# Interface review of an antibody Fv against a cupin

The target is a cupin from Pseudomonadota.

Target sequence: MRKSIRSRTFLTGAAALTLLVTTSSPVLADDGAAVEVLRTEELPGIPGKEAVMLTVTYPPGGSSMPHRHDAHVFVYVLEGSVVMQVDGEEPVTLRRGQTFHEKPSDVHRRSANASGTEPAKFLVFIVKDKGAPVSRPAE

Starting Fv, with heavy chain (HC) and light chain (LC) each numbered sequentially: VH: QITLKESGPTLVKPTQTLTLTCTFSGFSLDAEFAKLSWIRQPPGKALEWLASIFSFDYKLYNPSLKSRLTVTKDTSKNQVVLTMTNMDPVDTATYYCARKGGSKSLYWGQGTLVTVSS VL: DIQMTQSPSSLSTSVGDRVTITCRASQDIITSLAWYQQKPGKAPKLLIYDASNLASGVASRFSGSGSGTDFTFTISSLQPEDVATYFCQQLSRYPYTFGQGTKLEIK

The two are predicted to dock like this:
Amino acid sequence: MRKSIRSRTFLTGAAALTLLVTTSSPVLADDGAAVEVLRTEELPGIPGKEAVMLTVTYPPGGSSMPHRHDAHVFVYVLEGSVVMQVDGEEPVTLRRGQTFHEKPSDVHRRSANASGTEPAKFLVFIVKDKGAPVSRPAE
Amino acid sequence: QITLKESGPTLVKPTQTLTLTCTFSGFSLDAEFAKLSWIRQPPGKALEWLASIFSFDYKLYNPSLKSRLTVTKDTSKNQVVLTMTNMDPVDTATYYCARKGGSKSLYWGQGTLVTVSS
Amino acid sequence: DIQMTQSPSSLSTSVGDRVTITCRASQDIITSLAWYQQKPGKAPKLLIYDASNLASGVASRFSGSGSGTDFTFTISSLQPEDVATYFCQQLSRYPYTFGQGTKLEIK
Repeated sequence: MRKSIRSRTFLTGAAALTLLVTTSSPVLADDGAAVEVLRTEELPGIPGKEAVMLTVTYPPGGSSMPHRHDAHVFVYVLEGSVVMQVDGEEPVTLRRGQTFHEKPSDVHRRSANASGTEPAKFLVFIVKDKGAPVSRPAE
Repeated sequence: QITLKESGPTLVKPTQTLTLTCTFSGFSLDAEFAKLSWIRQPPGKALEWLASIFSFDYKLYNPSLKSRLTVTKDTSKNQVVLTMTNMDPVDTATYYCARKGGSKSLYWGQGTLVTVSS
Repeated sequence: DIQMTQSPSSLSTSVGDRVTITCRASQDIITSLAWYQQKPGKAPKLLIYDASNLASGVASRFSGSGSGTDFTFTISSLQPEDVATYFCQQLSRYPYTFGQGTKLEIK
């Protein structure tokens, strides 16, 4: 629910100083994930559902805590490599261009950057109940 | 850098409602997968988890205290607020807010001591 | 609720010694256990997550092991700055409970 406004990140900074700015999203001092919601749409013809597109960026060594979406989730890796594991299945490492799917009943046990030295980024497309959270803790 | 600071009254009377604010910087609950938790520690005793609020507004409360606790957020101010009703002298403790993003790091505020007495 | 029982409650030893603290859960928590260090007047600091993994920026002399209900925290060679109280916490089942702590001192 919500229009997350994670805008322009600040690309702004300083002036031209950061010429080749690629200063990207804020450099996180920790291992968390940056999230940017790109689009949220109601789905006429599929009552009670909405779709969300977002990106997740992990810094080197970054990860997410175990979580669940209660939704169909589709992942497409944009940069770097990520490890994805749902409960009951073996972990997989995905590189740029590779995909992953989570079912509504899945618990996402492991989601992590596969690299300790390079960032990773992936696109996420979610079909969920209107008003439900994008994510909640596994337990 | 990630920082958190708790603020609010340091002395409350029994039966009053406590309101504490965690003001933070260096992260956003709306733009990151993150968890902010409230944890307290009575003098000389173990830490006790009270509540957590997650990105995307999911909340959890300690079941033994759930009827007395409310957590809300104000993302425009980078604040999370804990409200705890019907305070009693046994609730005297240092109250902390803490933030976790991924698995490897956890940031705490400095804590604020709240004394409940007549 | 899952009770976490730590032992010993206090410990006094010498710089350079190996320190071992144990934590027992009243129910199986697999490896969902964290270890924290707390110095007087300060907030706790995460040392170990998931029973055995070092948190960011934590010295390699700290380690953890165990699964199920019995867990061990070790300092391989005690340093003066390690004087603190140490706590375990289970993260398997809500509510997330802590051990009562082990106060570590240097002789």

All structures and binding outcomes here are computed predictions, not laboratory measurements.

## HC CDR2 and the base of CDR3

The first design carries HC F54V, replacing a CDR2 phenylalanine that rests against target Pro137. The swap is predicted to hurt binding badly, and the model cannot place the variant reliably. Aromatic rings stack well on proline, and valine is probably too short to cover that surface.

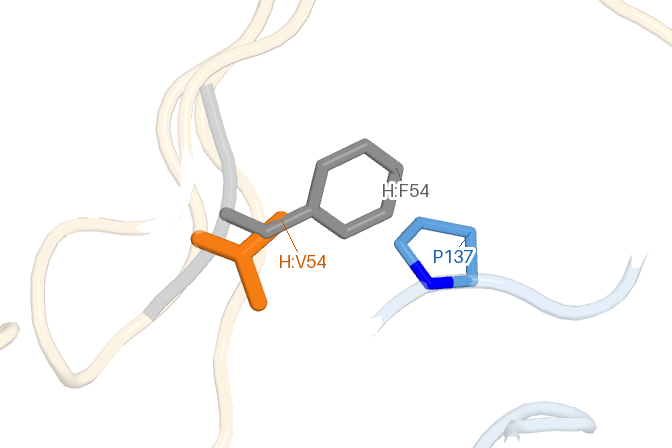
HC F54V beside target Pro137, with the old side chain in gray, the new one in orange and the target in blue. Throughout, dashed lines are the polar contacts of just the one model drawn; a bond that most other predictions lack is treated as absent in the text.

HC R99Y replaces the CDR3 arginine that forms a salt bridge with target Asp30. Versus the parent sequence, it is predicted to bind far worse. No dependable pose emerges, plausibly because neutral tyrosine cannot offset the aspartate's charge.

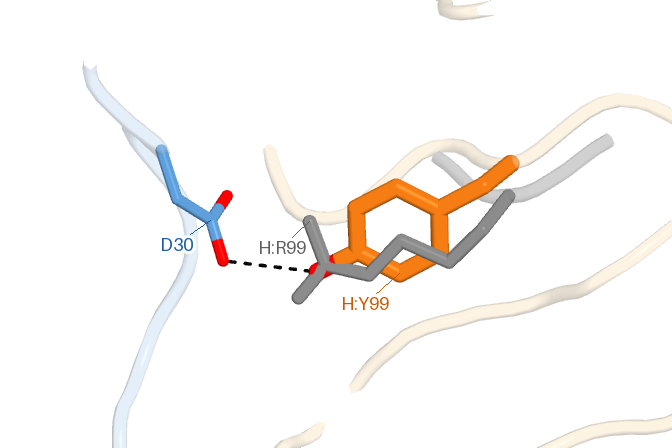
HC R99Y beside target Asp30.

HC F56S puts serine in place of a CDR2 ring that lies against target Val134. With this swap, the Fv is expected to be a much looser partner. Its placement is uncertain, but a small polar side chain seems a poor match for the nonpolar valine.

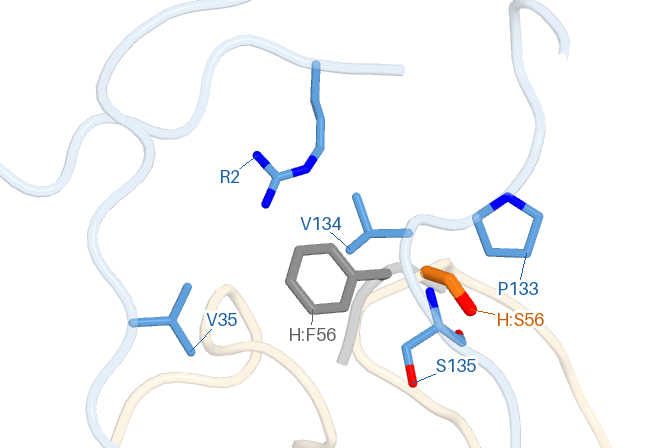
HC F56S laid onto the parent's pose, with target Arg2, Val35, Pro133, Val134 and Ser135.

HC Y107L changes a CDR3 tyrosine that only grazes target Ala29 and Asp30. I read the prediction as a large loss for binding, with no reliable pose. Such light contacts do not explain the size of the loss, though the ring may help support the loop.

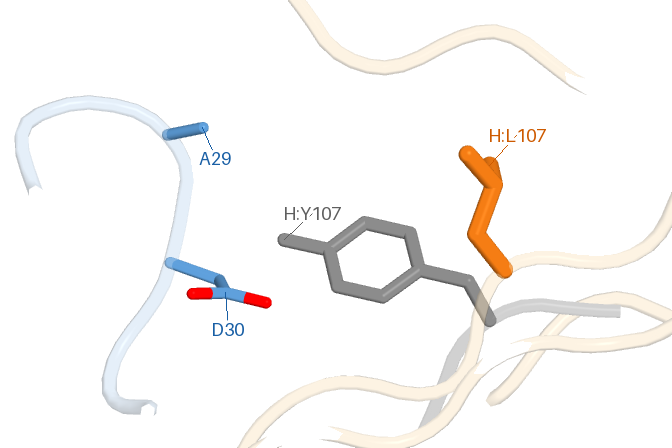
HC Y107L near target Ala29 and Asp30.

## HC CDR1 and its neighboring loops

HC A34V, again made on the starting sequence, enlarges a CDR1 alanine that just reaches target Met65. Modelled binding shows a gain over the parent sequence, and the swap is carried forward. Valine touches Met65 just as lightly, so direct contact does not explain the gain. It may instead improve packing within the Fv.

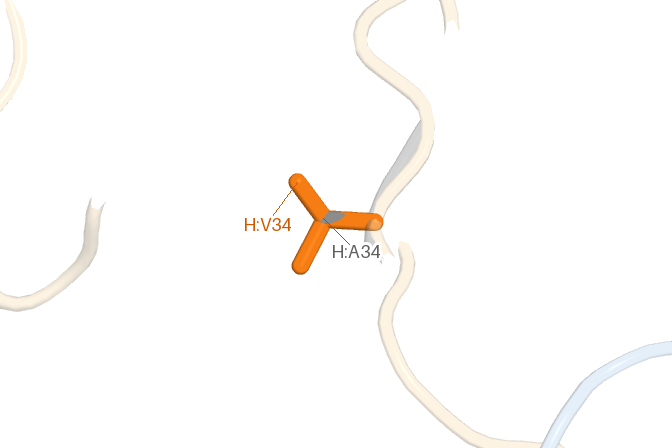
HC A34V, with no target residue close enough to draw.

HC F56M replaces the CDR2 phenylalanine, which in this parent contacts both target Val37 and Val134. The swap is predicted to weaken binding sharply. Methionine keeps Val134 but loses Val37, suggesting that a flexible hydrophobic chain is a poor substitute for a broad, rigid ring.

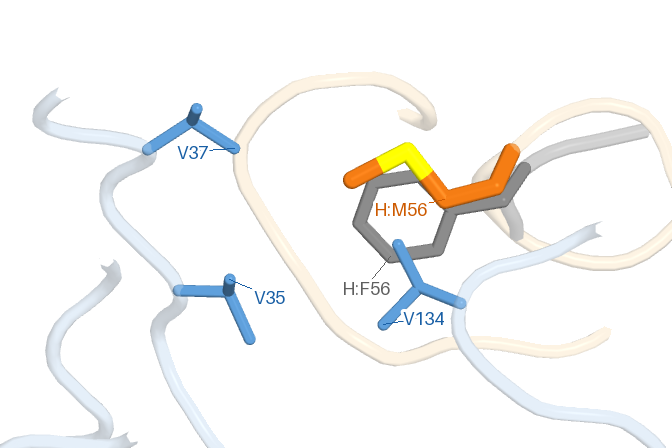
HC F56M with target Val35, Val37 and Val134.

HC K104Y changes a CDR3 lysine that lies against target Asp31 and hydrogen bonds to it through the backbone. Compared with the parent sequence, predicted binding is far worse. The variant has no trustworthy pose. Losing a positive charge beside the aspartate may be responsible, as may fitting a bulky ring into the loop.

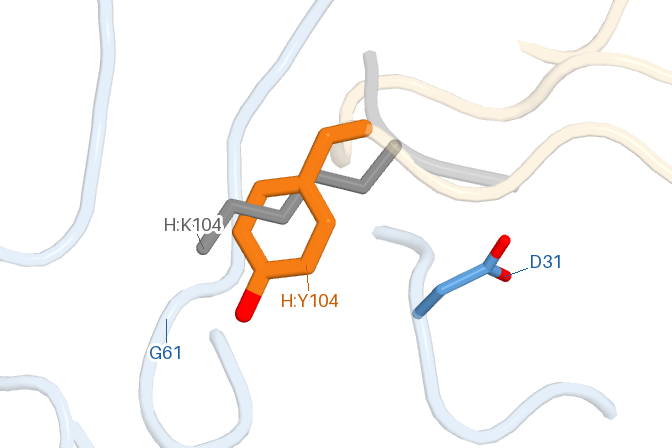
HC K104Y with target Asp31 and Gly61.

HC A31D alters a CDR1 alanine that shares a backbone-to-backbone hydrogen bond with Val35, on a target strand. Building in this aspartate is expected to make the Fv a far looser partner, and the model finds no convincing placement. Backbone pairing requires a close approach, which could strip water from the carboxylate without offering it a compensating partner.

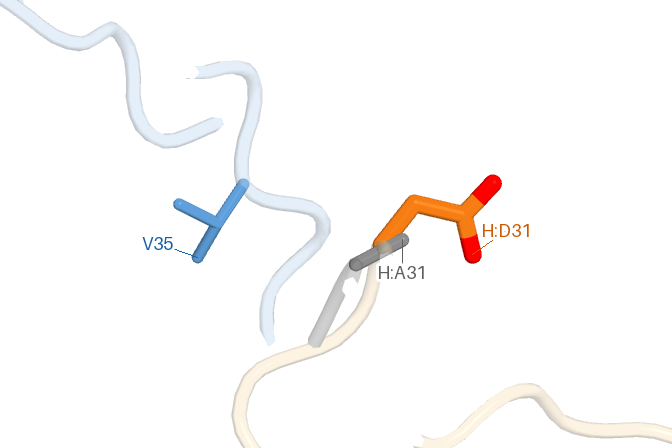
HC A31D beside target Val35.

HC A31T replaces that same alanine, paired with target Val35, with threonine. As I read it, the swap makes essentially no difference to predicted binding, and alanine stays. The backbone bond survives. Since a somewhat larger neutral residue fits, the trouble with aspartate is more likely charge than size.

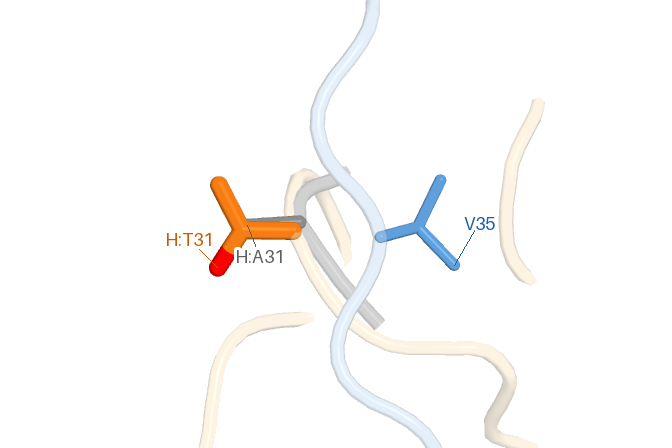
HC A31T beside target Val35.

## The tip of HC CDR3

HC S105N changes a serine that hydrogen bonds to target Asp30 and Asp31. Computed binding comes out about level with the parent sequence, which keeps its serine. Asparagine sits against Asp31 and bonds to it through the backbone, apparently an even trade for the serine's interactions.

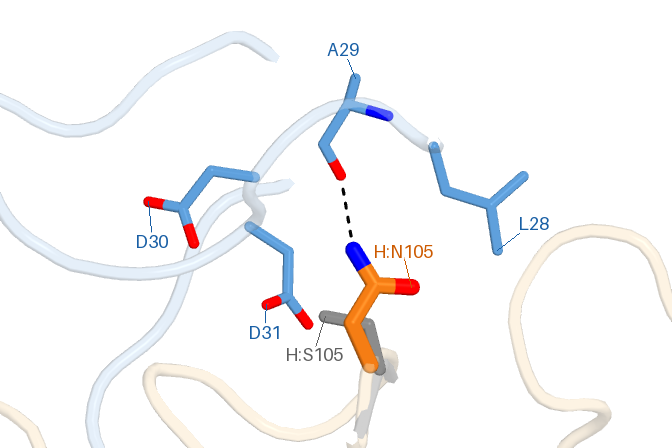
HC S105N with target Leu28, Ala29, Asp30 and Asp31.

HC S103L replaces a serine whose backbone hydrogen bonds to target Asp31 and Ser63. The swap is predicted to help binding greatly, and it joins HC A34V in the parent sequence. Leucine keeps both backbone bonds and adds packing against target Ser63 and Met65. The likely benefit is extra buried surface, particularly on the nonpolar methionine.

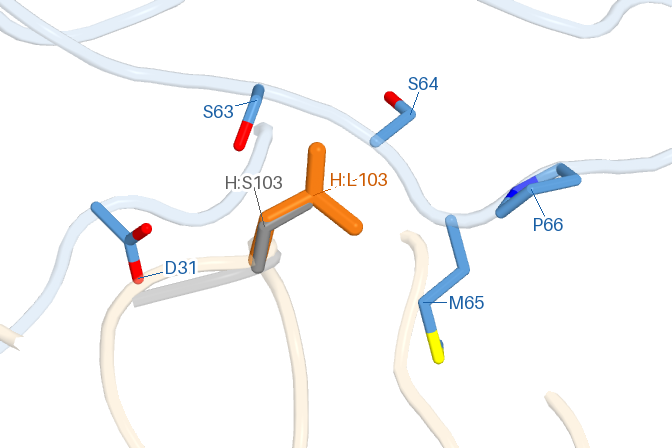
HC S103L with target Asp31, Ser63, Ser64, Met65 and Pro66.

## Both CDR3 loops and the target's acidic residues

LC Y94S shrinks a CDR3 tyrosine that brushes target Glu139. Versus the parent sequence, this design is predicted to bind better, and the swap is kept. Serine makes no consistent target contact, and HC Phe56 loses its contact with target Val37. Neither change explains the gain, although removing bulk at the rim might let the Fv settle more comfortably.

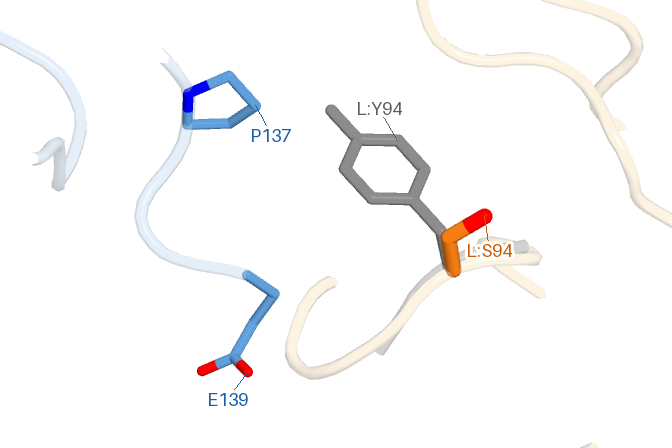
LC Y94S near target Pro137 and Glu139.

HC S105D replaces a serine that now hydrogen bonds to target Asp30 alone. With aspartate here, the Fv is expected to be a looser partner. The new side chain presses against target Asp31, bringing its negative charge close to both Asp30 and Asp31. Repulsion is the likely cause, given that the similarly shaped asparagine is tolerated in an earlier parent. A new hydrogen bond from LC Tyr96 to target Glu139 does not make up the difference.

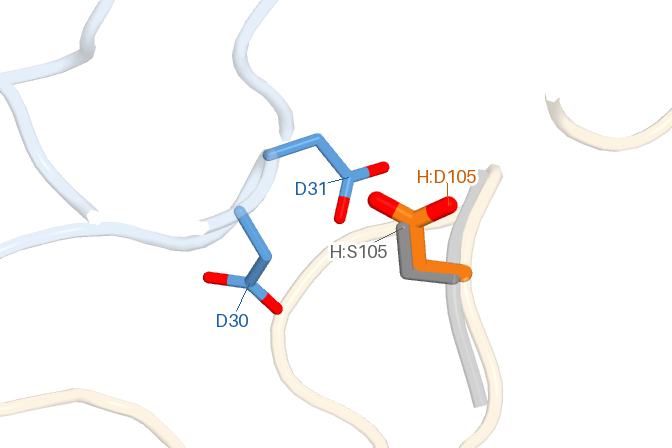
HC S105D beside target Asp30 and Asp31.

LC R93F changes a CDR3 arginine in marginal contact with target Glu139. I take the prediction as a loss for binding. Phenylalanine finds no lasting contact with the target. The arginine may supply a longer-range attraction to the glutamate that a neutral ring cannot.

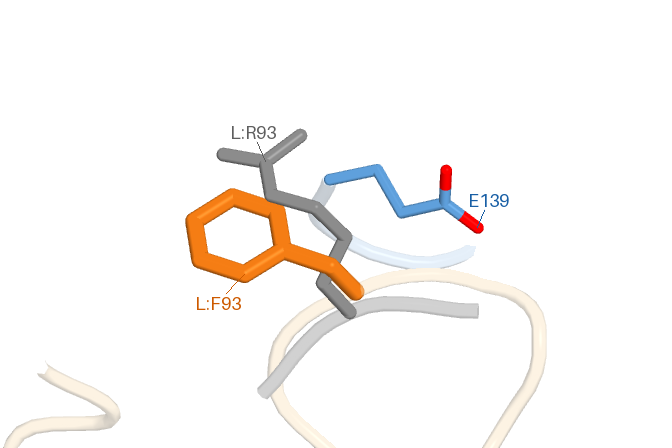
LC R93F near target Glu139.

LC S92Y enlarges the adjacent serine, which also only skims target Glu139. In modelled binding, the result is rough parity with the parent sequence, so serine stays. Tyrosine remains on the fringe of Glu139, while LC Ser94 and LC Tyr96 gain hydrogen bonds to it. Such bonds may add little at the edge of an interface, where water competes for them.

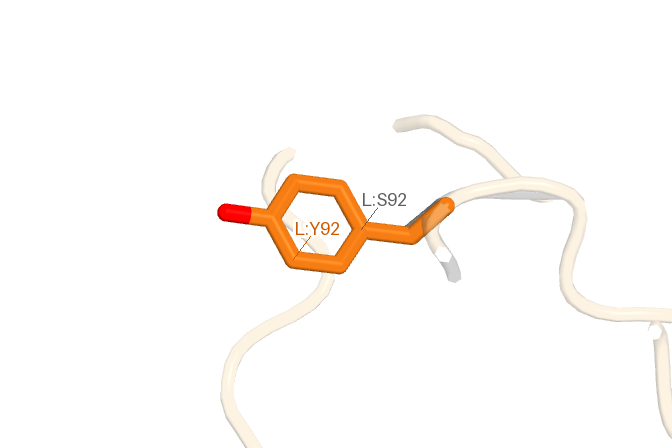
LC S92Y, with no target residue close enough to draw.

## HC contacts around target Met65 and Val134

HC L103S restores serine where leucine now lies against target Ser63, Ser64 and Met65, with backbone bonds to Asp31 and Ser63. The swap is predicted to hurt binding severely, so leucine stays. Serine keeps the backbone bonds and adds a side-chain bond to target Ser63, and the HC Gly102 backbone gains one to target Asp31. The packing disappears, however. Both directions of this swap suggest that covering the patch is worth more than extra polar bonds.

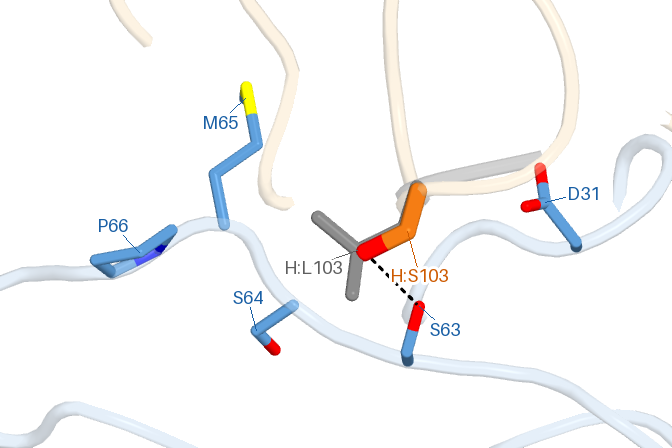
HC L103S with target Asp31, Ser63, Ser64, Met65 and Pro66.

HC F56L puts leucine in place of the CDR2 ring resting on target Val134. Against the parent sequence, it is predicted to bind far worse. Leucine still contacts Val134, so a missing partner does not explain the drop. With serine, methionine and leucine all faring poorly, the position probably depends on the size and flat shape of phenylalanine.

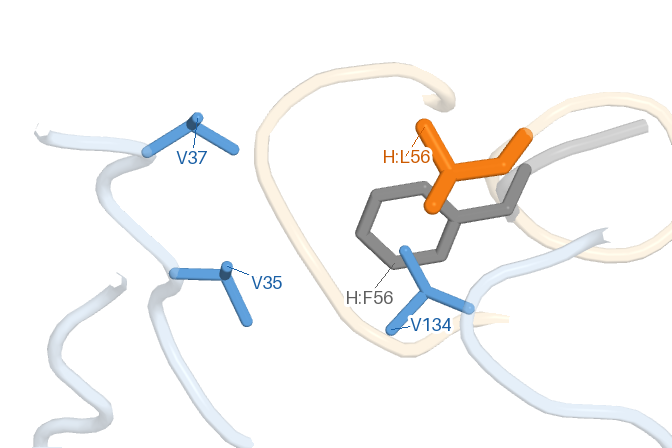
HC F56L with target Val35, Val37 and Val134.

## The whole interface

The best design combines HC A34V, HC S103L and LC Y94S. It is predicted to bind far better than the starting Fv, and its interface is modelled with confidence.

Final sequence: VH: QITLKESGPTLVKPTQTLTLTCTFSGFSLDAEFVKLSWIRQPPGKALEWLASIFSFDYKLYNPSLKSRLTVTKDTSKNQVVLTMTNMDPVDTATYYCARKGGLKSLYWGQGTLVTVSS VL: DIQMTQSPSSLSTSVGDRVTITCRASQDIITSLAWYQQKPGKAPKLLIYDASNLASGVASRFSGSGSGTDFTFTISSLQPEDVATYFCQQLSRSPYTFGQGTKLEIK

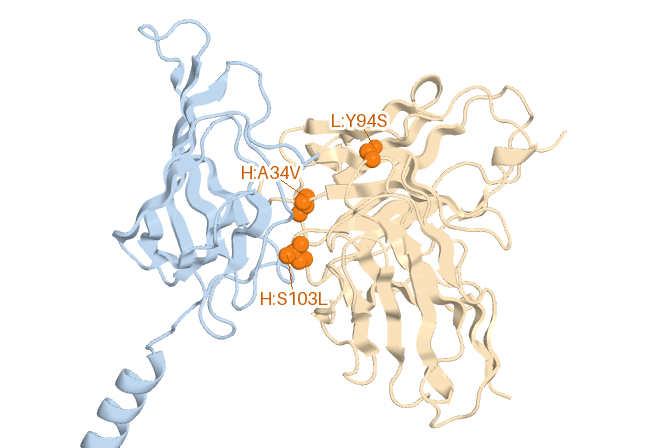
The final complex, with the target in pale blue, the Fv in pale orange and side chains that differ from the start as orange spheres.

The predictions favor an interface carried by the heavy chain. Around target Asp30 and Asp31, they favor positive charge at HC Arg99 and Lys104, tyrosine at HC 107, and a neutral polar residue such as serine or asparagine at HC 105. Next to this acidic site, leucine at HC 103 covers target Ser63 through Met65 while preserving its backbone bonds.

Against target Pro137 and Val134, the predictions favor the rings of HC Phe54 and Phe56. In HC CDR1, they favor alanine or threonine at 31, where the backbone pairs with target Val35, and valine over alanine at 34. HC Ile2, Phe33, Lys35, Tyr58, Leu60 and Lys100 also contact the target, but their preferences are untested. Near target Glu139, arginine is preferred at LC 93 and serine at LC 94, while LC 92 accepts serine or tyrosine.

The swaps to avoid, by these predictions, are aspartate at HC 31 or 105, nonaromatic replacements for the rings at HC 54, 56 and 107, and aromatic replacements for the basic residues at HC 99, HC 104 and LC 93. Extra hydrogen bonds alone are a poor guide, since several designs gain them with no improvement in predicted binding.